The starting design is a 63-residue minibinder modelled against a NERD domain-containing protein from Alphaproteobacteria. Every binding effect described here, like every structure, is a computed prediction rather than a measurement.

Target sequence: MRFPWSGGRHPCLDLLVETSDTLIGVESKRYEPYRPKTPTALSEAYWRPVWGDSMKGYEGIRDSLRDGSLSFRHLDAAQLVKHAFGLRTAGHRAPEYTDKRPVLLSLFAEPDTWPSGRAVSRTQINAHRDEVRHFADRVAGDEVAFVWCSYSDVLKAWSRSGDERLISHAAAIVERFRLPVDYNSILAQEDG

Starting binder: MIILKIDELSPDELLVTIRRDDDDDDDDIEEIVIYLFIGAHGFRLVDTTVEDGVTYKRFRRIR

Here is the predicted structure of the unmutated complex.
Amino acid sequence: MRFPWSGGRHPCLDLLVETSDTLIGVESKRYEPYRPKTPTALSEAYWRPVWGDSMKGYEGIRDSLRDGSLSFRHLDAAQLVKHAFGLRTAGHRAPEYTDKRPVLLSLFAEPDTWPSGRAVSRTQINAHRDEVRHFADRVAGDEVAFVWCSYSDVLKAWSRSGDERLISHAAAIVERFRLPVDYNSILAQEDG
Amino acid sequence: MIILKIDELSPDELLVTIRRDDDDDDDDIEEIVIYLFIGAHGFRLVDTTVEDGVTYKRFRRIR
Repeated sequence: MRFPWSGGRHPCLDLLVETSDTLIGVESKRYEPYRPKTPTALSEAYWRPVWGDSMKGYEGIRDSLRDGSLSFRHLDAAQLVKHAFGLRTAGHRAPEYTDKRPVLLSLFAEPDTWPSGRAVSRTQINAHRDEVRHFADRVAGDEVAFVWCSYSDVLKAWSRSGDERLISHAAAIVERFRLPVDYNSILAQEDG
Repeated sequence: MIILKIDELSPDELLVTIRRDDDDDDDDIEEIVIYLFIGAHGFRLVDTTVEDGVTYKRFRRIR
């Protein structure tokens, strides 16, 4: 309810995955962490006293973003906080998600080049990873578990598995993610 | 938003239920996440059905 899912105009998770014992909110980013950003203000609804005693890390970040004592240049921390509160709310209020462990997954690309073909700054790539680690440290132990990985880290692990089907899956995903959709002519070059 | 539900029907069989909250552009995210969570565990897609806008994908483990 805190994140109305219908309507499509509110910030929403890209994907929600329900398993037998977990509820996983997935947020996927490609180039967004490496673009200039305007800080996002959190609505006052997120200061309602409804988060229990086990969301202190997320509440701390929420407060520090508003008072300016903490800022992130690459990580959209406000969006992650909103999604963590949304996942907690879903796990406590929705009958289908009761007793599921909430997990917020940040899944991100570390592209070599912009869609224009210019190189993406390695300084920005590394700074984004540092911010993700910092966010993770601050929310460690909270009710909503925060987990992160890059697409390349997962695909490397699969490529090294020795399992031919995992290697084939990794290759298919690498091809799909290597070329941005707005560079369709680049895909045609590879075909000939 | 896309919602995936993964049900383990048996040790060798998964049911994945896929719902879309809106009618946005195709996004590869659900396909990628299915590969990330399911393909890595040796499951093969054996059936896809669609009922009332909800997609049901059945997977079986390959030995």

The binder holds on in two ways. Its first strand pairs with a target strand, with binder I2, L4 and I6 making backbone hydrogen bonds to target D14, L16 and E18. Its helix lies alongside, setting I29, I32, V33, Y35, L36 and A40 against a largely hydrophobic target surface that includes L15, Y151, V154 and W158. Each round makes replacements in the parent, the best design so far.

## Round 1: Y35H

Binder Y35, in the helix, rests against target W158. If we make Y35H, do we lose predicted affinity?

Result: No, it is about the same, and the parent stays. The binder shifts, and H35 meets target I173 and F177 instead. One hydrophobic contact seems to be traded for others of similar worth.

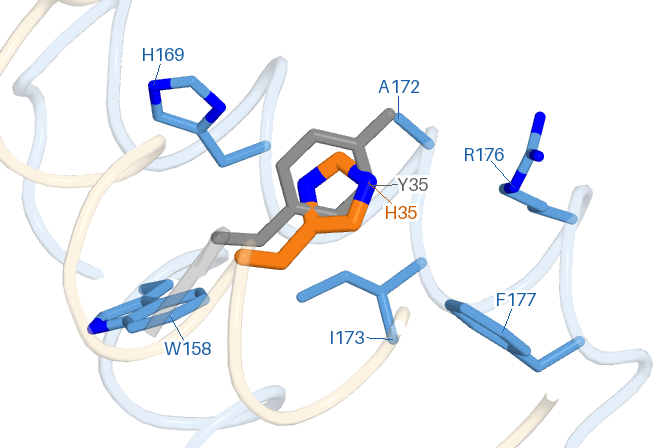
Y35H near target W158, I173 and F177, with the old side chain gray, the new one orange and target residues blue. In every panel, a dashed line is a polar contact in that particular model; the text goes by what most predictions agree on, which may be fewer bonds.

## Round 2: L4Y, D21E, I29F

Binder L4 touches target L15 and V17 from the paired strand, helix residue I29 touches target S28, and loop residue D21 has no lasting contact. Do L4Y, D21E and I29F make this a weaker binder in the model?

Result: Yes, weaker, and the parent stays. The variant cannot be placed reliably. Aromatic rings may be too bulky at 4 or 29, but the replacements cannot be judged separately.

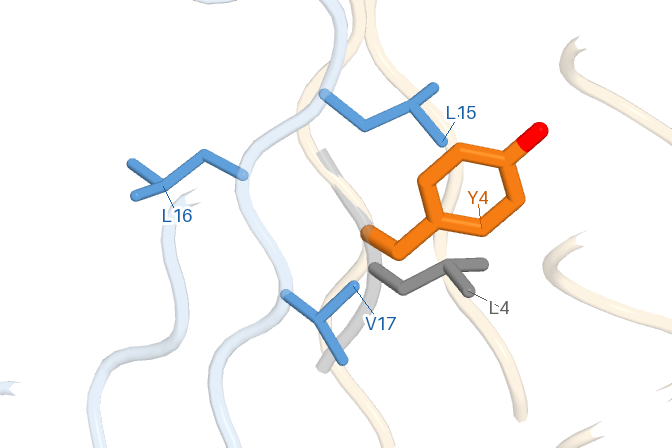
L4Y beside target L15, L16 and V17.

## Round 3: E30A, A40Q, F43Y

In the binder's helix, A40 touches target W158, while E30 has no regular partner, nor does F43 in the third strand. If we introduce E30A, A40Q and F43Y, does computed binding go down?

Result: No, it holds roughly steady, and the parent stays. A30 grazes target L15, Q40 and Y43 make no lasting contact, and a shift brings binder D28 to target F177. The contact lost at 40 appears minor or compensated.

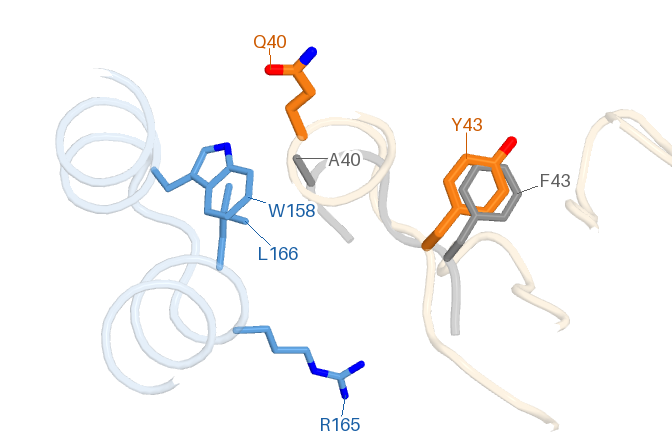
A40Q and F43Y with target W158, R165 and L166.

## Round 4: I6F, G42A, F43H

Binder I6 touches target V17 and pairs with target E18. Loop residue G42 and strand residue F43 have no consistent contact. Is predicted binding gained or reduced with I6F, G42A and F43H?

Result: Greatly reduced, and the parent stays. No dependable pose emerges. I6F is a suspect because it alters an interface residue, though losing a flexible glycine could also strain the binder's fold.

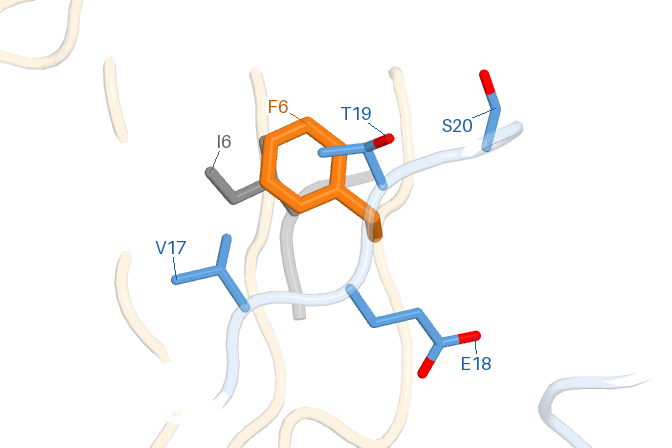
I6F, with the variant laid onto the parent's pose, near target V17, E18, T19 and S20.

## Round 5: I29V

Binder I29 sits early in the helix, against target S28. If we shorten it with I29V, do we lose modelled affinity?

Result: Yes, it falls, and the parent stays. In a shifted pose, V29 touches target L15 and S28, while binder M1 loses target L15. Valine may fill the space less well, but the contacts alone do not explain the drop.

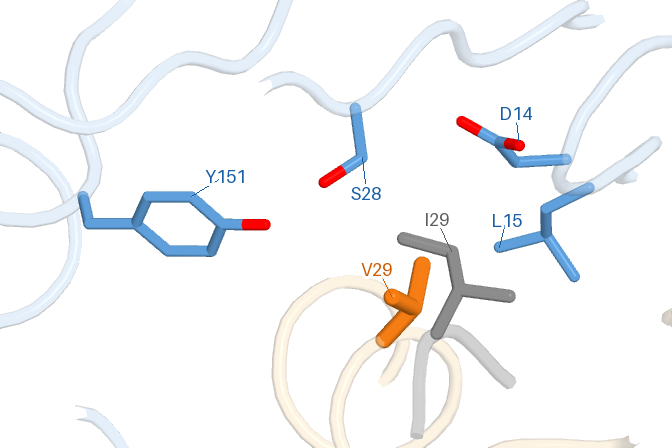
I29V among target D14, L15, S28 and Y151.

## Round 6: L36M

Binder L36, midway along the helix, touches target V154. Does L36M make a weaker predicted binder?

Result: No, a stronger one, and it becomes the parent. M36 reaches target Y151, V154, W158 and I173, and its backbone hydrogen-bonds to target H169. As the binder resettles, its E31 meets target F177 and its Y35 meets target H169 and R176. Methionine's flexible, unbranched chain probably fits between the target's helices better than leucine does.

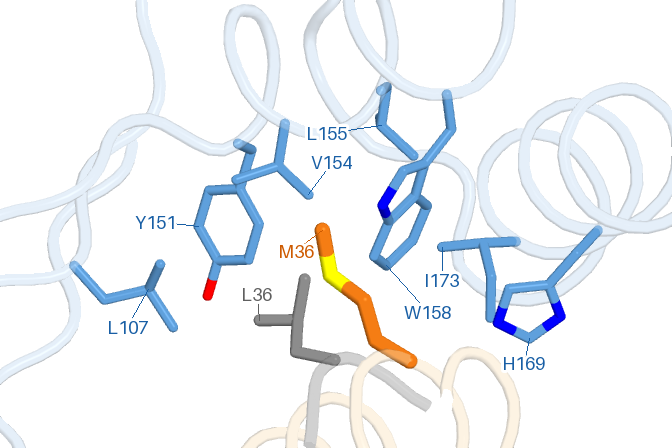
L36M among target Y151, V154, W158, H169 and I173.

## Round 7: I2T, L4M, G39I

On the binder's paired strand, I2 touches target L15, and L4 touches target L15 and V17. Helix residue G39 only skims target R165 and H169. If we introduce I2T, L4M and G39I, does predicted binding go down?

Result: No, it goes up, and all three join the parent. T2 and M4 keep those side-chain contacts, though T2 loses a backbone bond to target D14. I39 touches target L166 and bonds through its backbone to target R165, and the pose shifts so that binder D28 forms a salt bridge with target R176. Filling the space beside glycine plausibly helps, but no replacement is tested alone.

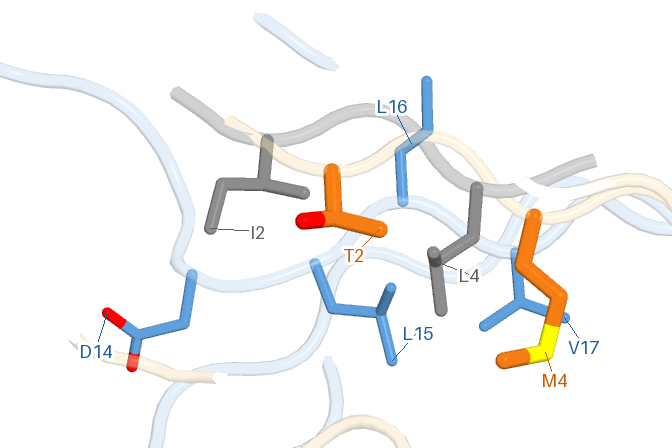
L4M and I2T along target D14, L15, L16 and V17.

## Round 8: T2F, I32Q, F43W

Binder T2 touches target L15, helix residue I32 lies against target Y151, I173 and F177, and the backbone of F43 bonds to target R165. Is modelled binding gained or reduced with T2F, I32Q and F43W?

Result: Sharply reduced, and the parent stays. The pose moves. F2 keeps the strand pairing, but Q32 loses target Y151 and W43 loses target R165. A polar amide in the hydrophobic patch around 32 is a likely cost.

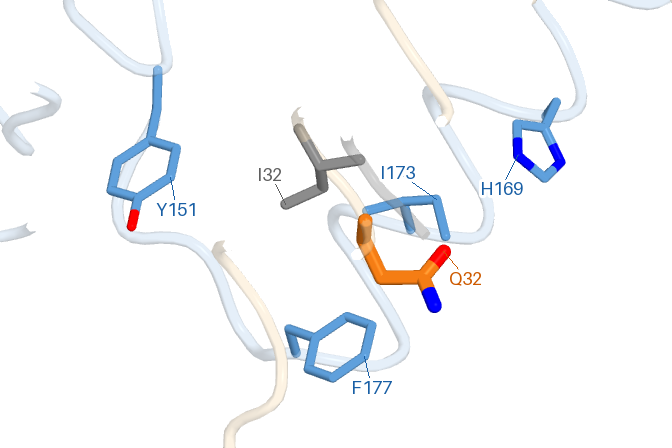
I32Q with target Y151, H169, I173 and F177.

## Round 9: D28E, E31Q, I39M

In the binder's helix, D28 and E31 both form salt bridges with target R176, while I39 contacts target R165 and L166. If we make D28E, E31Q and I39M, do we lose computed affinity?

Result: Yes, it falls, and the parent stays. E28 touches target F177 without the salt bridge, neutral Q31 has no regular partner, and M39 merely brushes target L166. Leaving target R176 without these acidic partners probably contributes, as may the looser contact at 39.

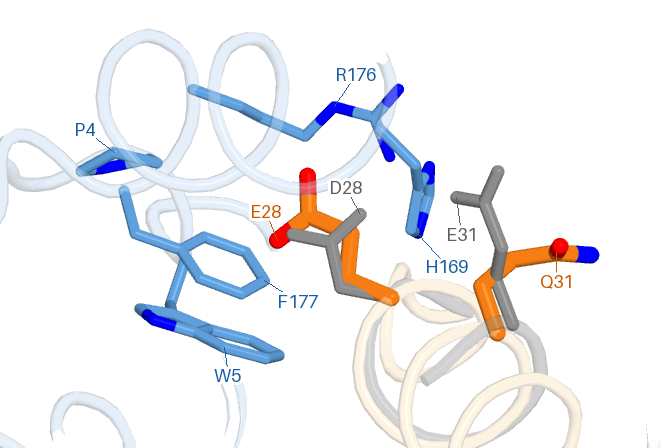
D28E and E31Q near target H169, R176 and F177.

## Round 10: I3S, D28E, F37E

Binder I3, in the first strand, grazes target L16 and Y97. In the helix, D28 pairs with target R176, and F37 rests on target V17 and I24. Do I3S, D28E and F37E weaken predicted binding?

Result: Yes, severely, and the parent stays. S3 still grazes target L16, and E28 again misses the salt bridge. In the altered pose, E37 leaves its aliphatic partners and hydrogen-bonds to target W158. That bond is unlikely to repay putting a charge in such hydrophobic surroundings.

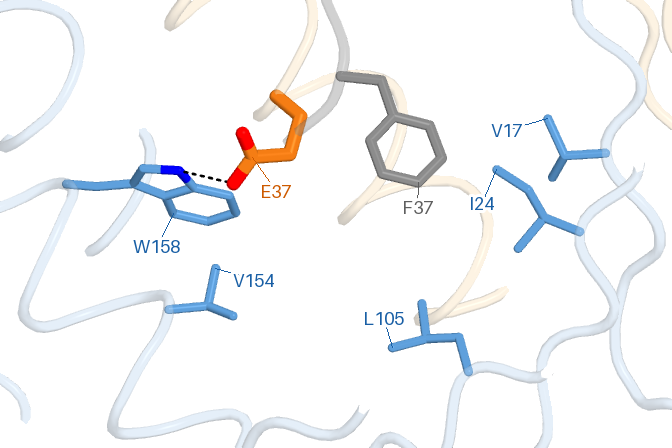
F37E among target V17, I24, L105, V154 and W158.

## Round 11: M1K, T2R, I32T

At the binder's N-terminus, M1 touches target L13 and L16, and T2 touches target L15. Helix residue I32 meets target Y151, I173 and F177. If we introduce M1K, T2R and I32T, does modelled binding go down?

Result: Yes, it drops steeply, and the parent stays. K1 hardly reaches target L13, R2 retains only its backbone pairing, and T32 loses target Y151, as Q32 did. The binder shifts, and its D28 parts from target R176. All three replacements remove hydrophobic contact, so they may share the blame.

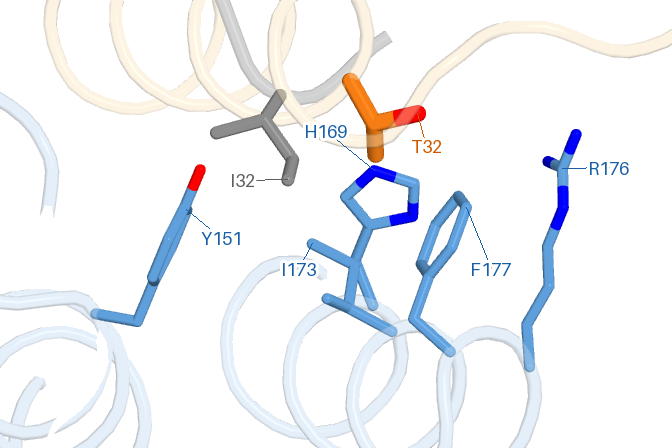
I32T beside target Y151, I173, R176 and F177.

## Round 12: K5Q, D28M, I29L

Binder K5 lies against target E18 on the paired strand. In the helix, D28 contacts target R176 and F177, and I29 contacts target V26 and S28. Is predicted binding gained or reduced with K5Q, D28M and I29L?

Result: Reduced, and the parent stays. M28 reaches target Y151, F177 and L179, and L29 adds target D14 and L15, yet Q5 nearly leaves target E18. Losing the salt bridge at 28 and the positive charge at 5 may outweigh the extra packing.

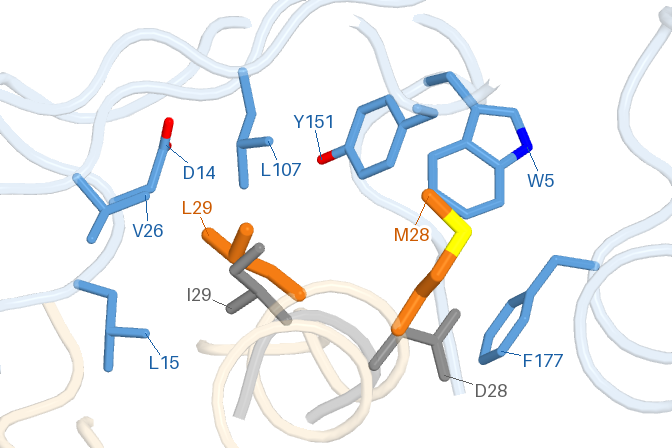
I29L and D28M with target L15, V26, Y151 and F177.

## Round 13: D27E

Binder D27, at the start of the helix, has no lasting target contact. If we make D27E, do we lose predicted affinity?

Result: No, it is essentially kept, and the parent stays. E27 finds no partner either, which probably explains why the longer acid matters so little here.

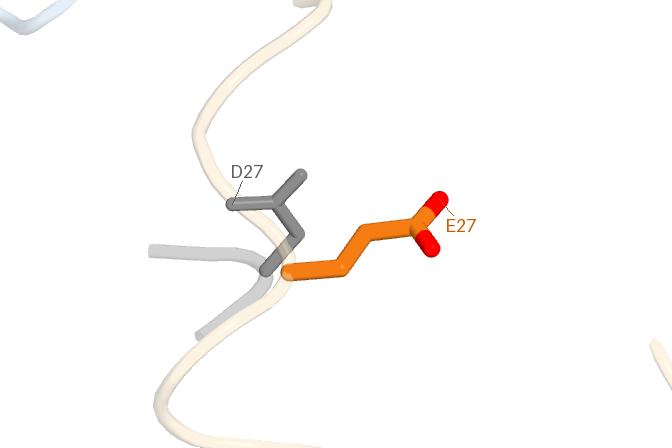
D27E, with no target residue close enough to be drawn.

## Round 14: D27E, D28L, Y35M

In the binder's helix, D27 is free, D28 contacts target R176 and F177, and Y35 lies against target W158, L166 and H169. Do D27E, D28L and Y35M make a weaker binder in the model?

Result: No, a stronger one, and all three enter the parent. L28 settles against target Y151, F177 and L179, E27 takes over the salt bridge to target R176, and M35 keeps the tyrosine's partners. D27E alone changed little, so its value may depend on position 28 turning hydrophobic. The contribution of Y35M cannot be separated out.

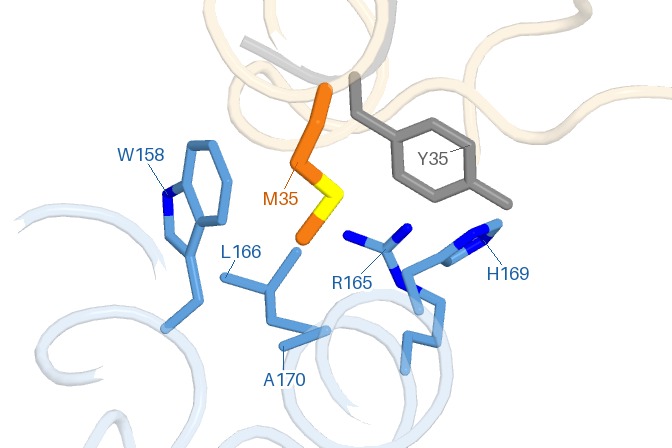
Y35M against target W158, L166 and H169.

## Round 15: I29T, M35Y, I39L

Along the binder's helix, I29 touches target D14, L15, V26 and S28, M35 touches target W158, L166 and H169, and I39 contacts target R165 and H169. If we introduce I29T, M35Y and I39L, does computed binding go down?

Result: Yes, it drops, and the parent stays. T29 gains a hydrogen bond to target S28 but loses target D14, Y35 adds target I173, and L39 loses the backbone bond to target R165. A smaller side chain at 29 may be costly, as with I29V, though the change at 39 could also matter.

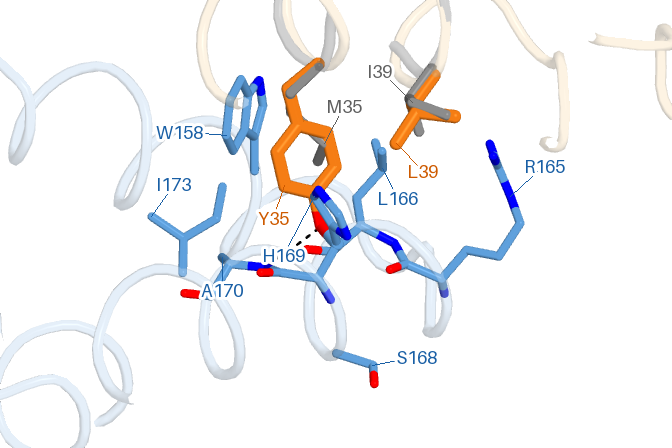
M35Y and I39L near target W158, R165, L166, H169 and I173.

## Round 16: I6F

Binder I6, on the paired strand, touches target V17 and T19 and bonds to the backbone of target E18. Is predicted binding gained or reduced with I6F alone?

Result: Greatly reduced, and the parent stays. F6 keeps target V17 and E18 but loses T19, and distant contacts vanish, including the bond from binder I39 to target R165. The ring probably fits poorly where a β-branched side chain sat, which could also account for round 4.

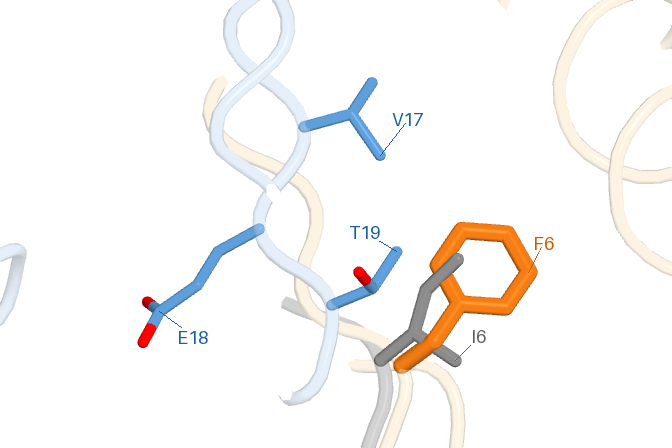
I6F beside target V17, E18 and T19.

## The resulting design

The best design comes from round 14 and carries I2T, L4M, D27E, D28L, Y35M, L36M and G39I. It is predicted to bind far better than the start, with a confidently modelled interface.

Final binder: MTIMKIDELSPDELLVTIRRDDDDDDELIEEIVIMMFIIAHGFRLVDTTVEDGVTYKRFRRIR

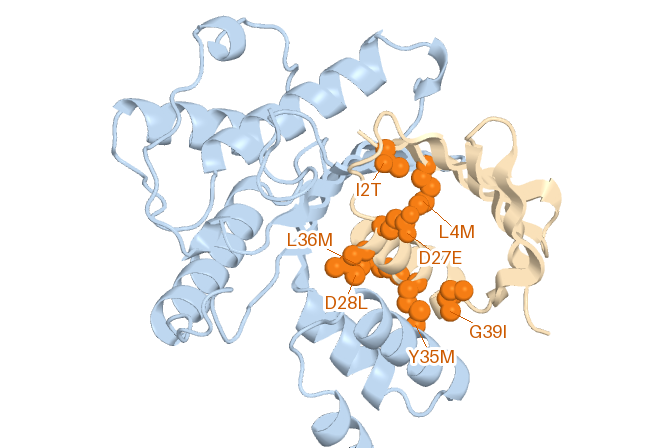
The whole final complex, with the target pale blue, the binder pale orange and the side chains that differ from the start as orange spheres.

## What this target wants

The predictions favor a binder strand that pairs through positions 2, 4 and 6 with target D14 to E18, with methionine or leucine at 4 and isoleucine at 6 covering target L15 and V17.

They also favor a hydrophobic helix face. Binder L28 and I32 cover the patch around target Y151, I29 meets target L15 and V26, M35 and M36 lie against target W158, F37 touches target I24, and I39 reaches target R165 and H169. At the edge, acids at binder 27 and 31 pair with target R176, and binder D26 pairs with target R30. Only L36M is shown to help on its own.

The clearest things to avoid are phenylalanine at binder position 6 and valine at 29. Combined replacements also argue against polar or charged side chains at 1, 32 and 37, and against removing an acidic partner of target R176 without supplying another.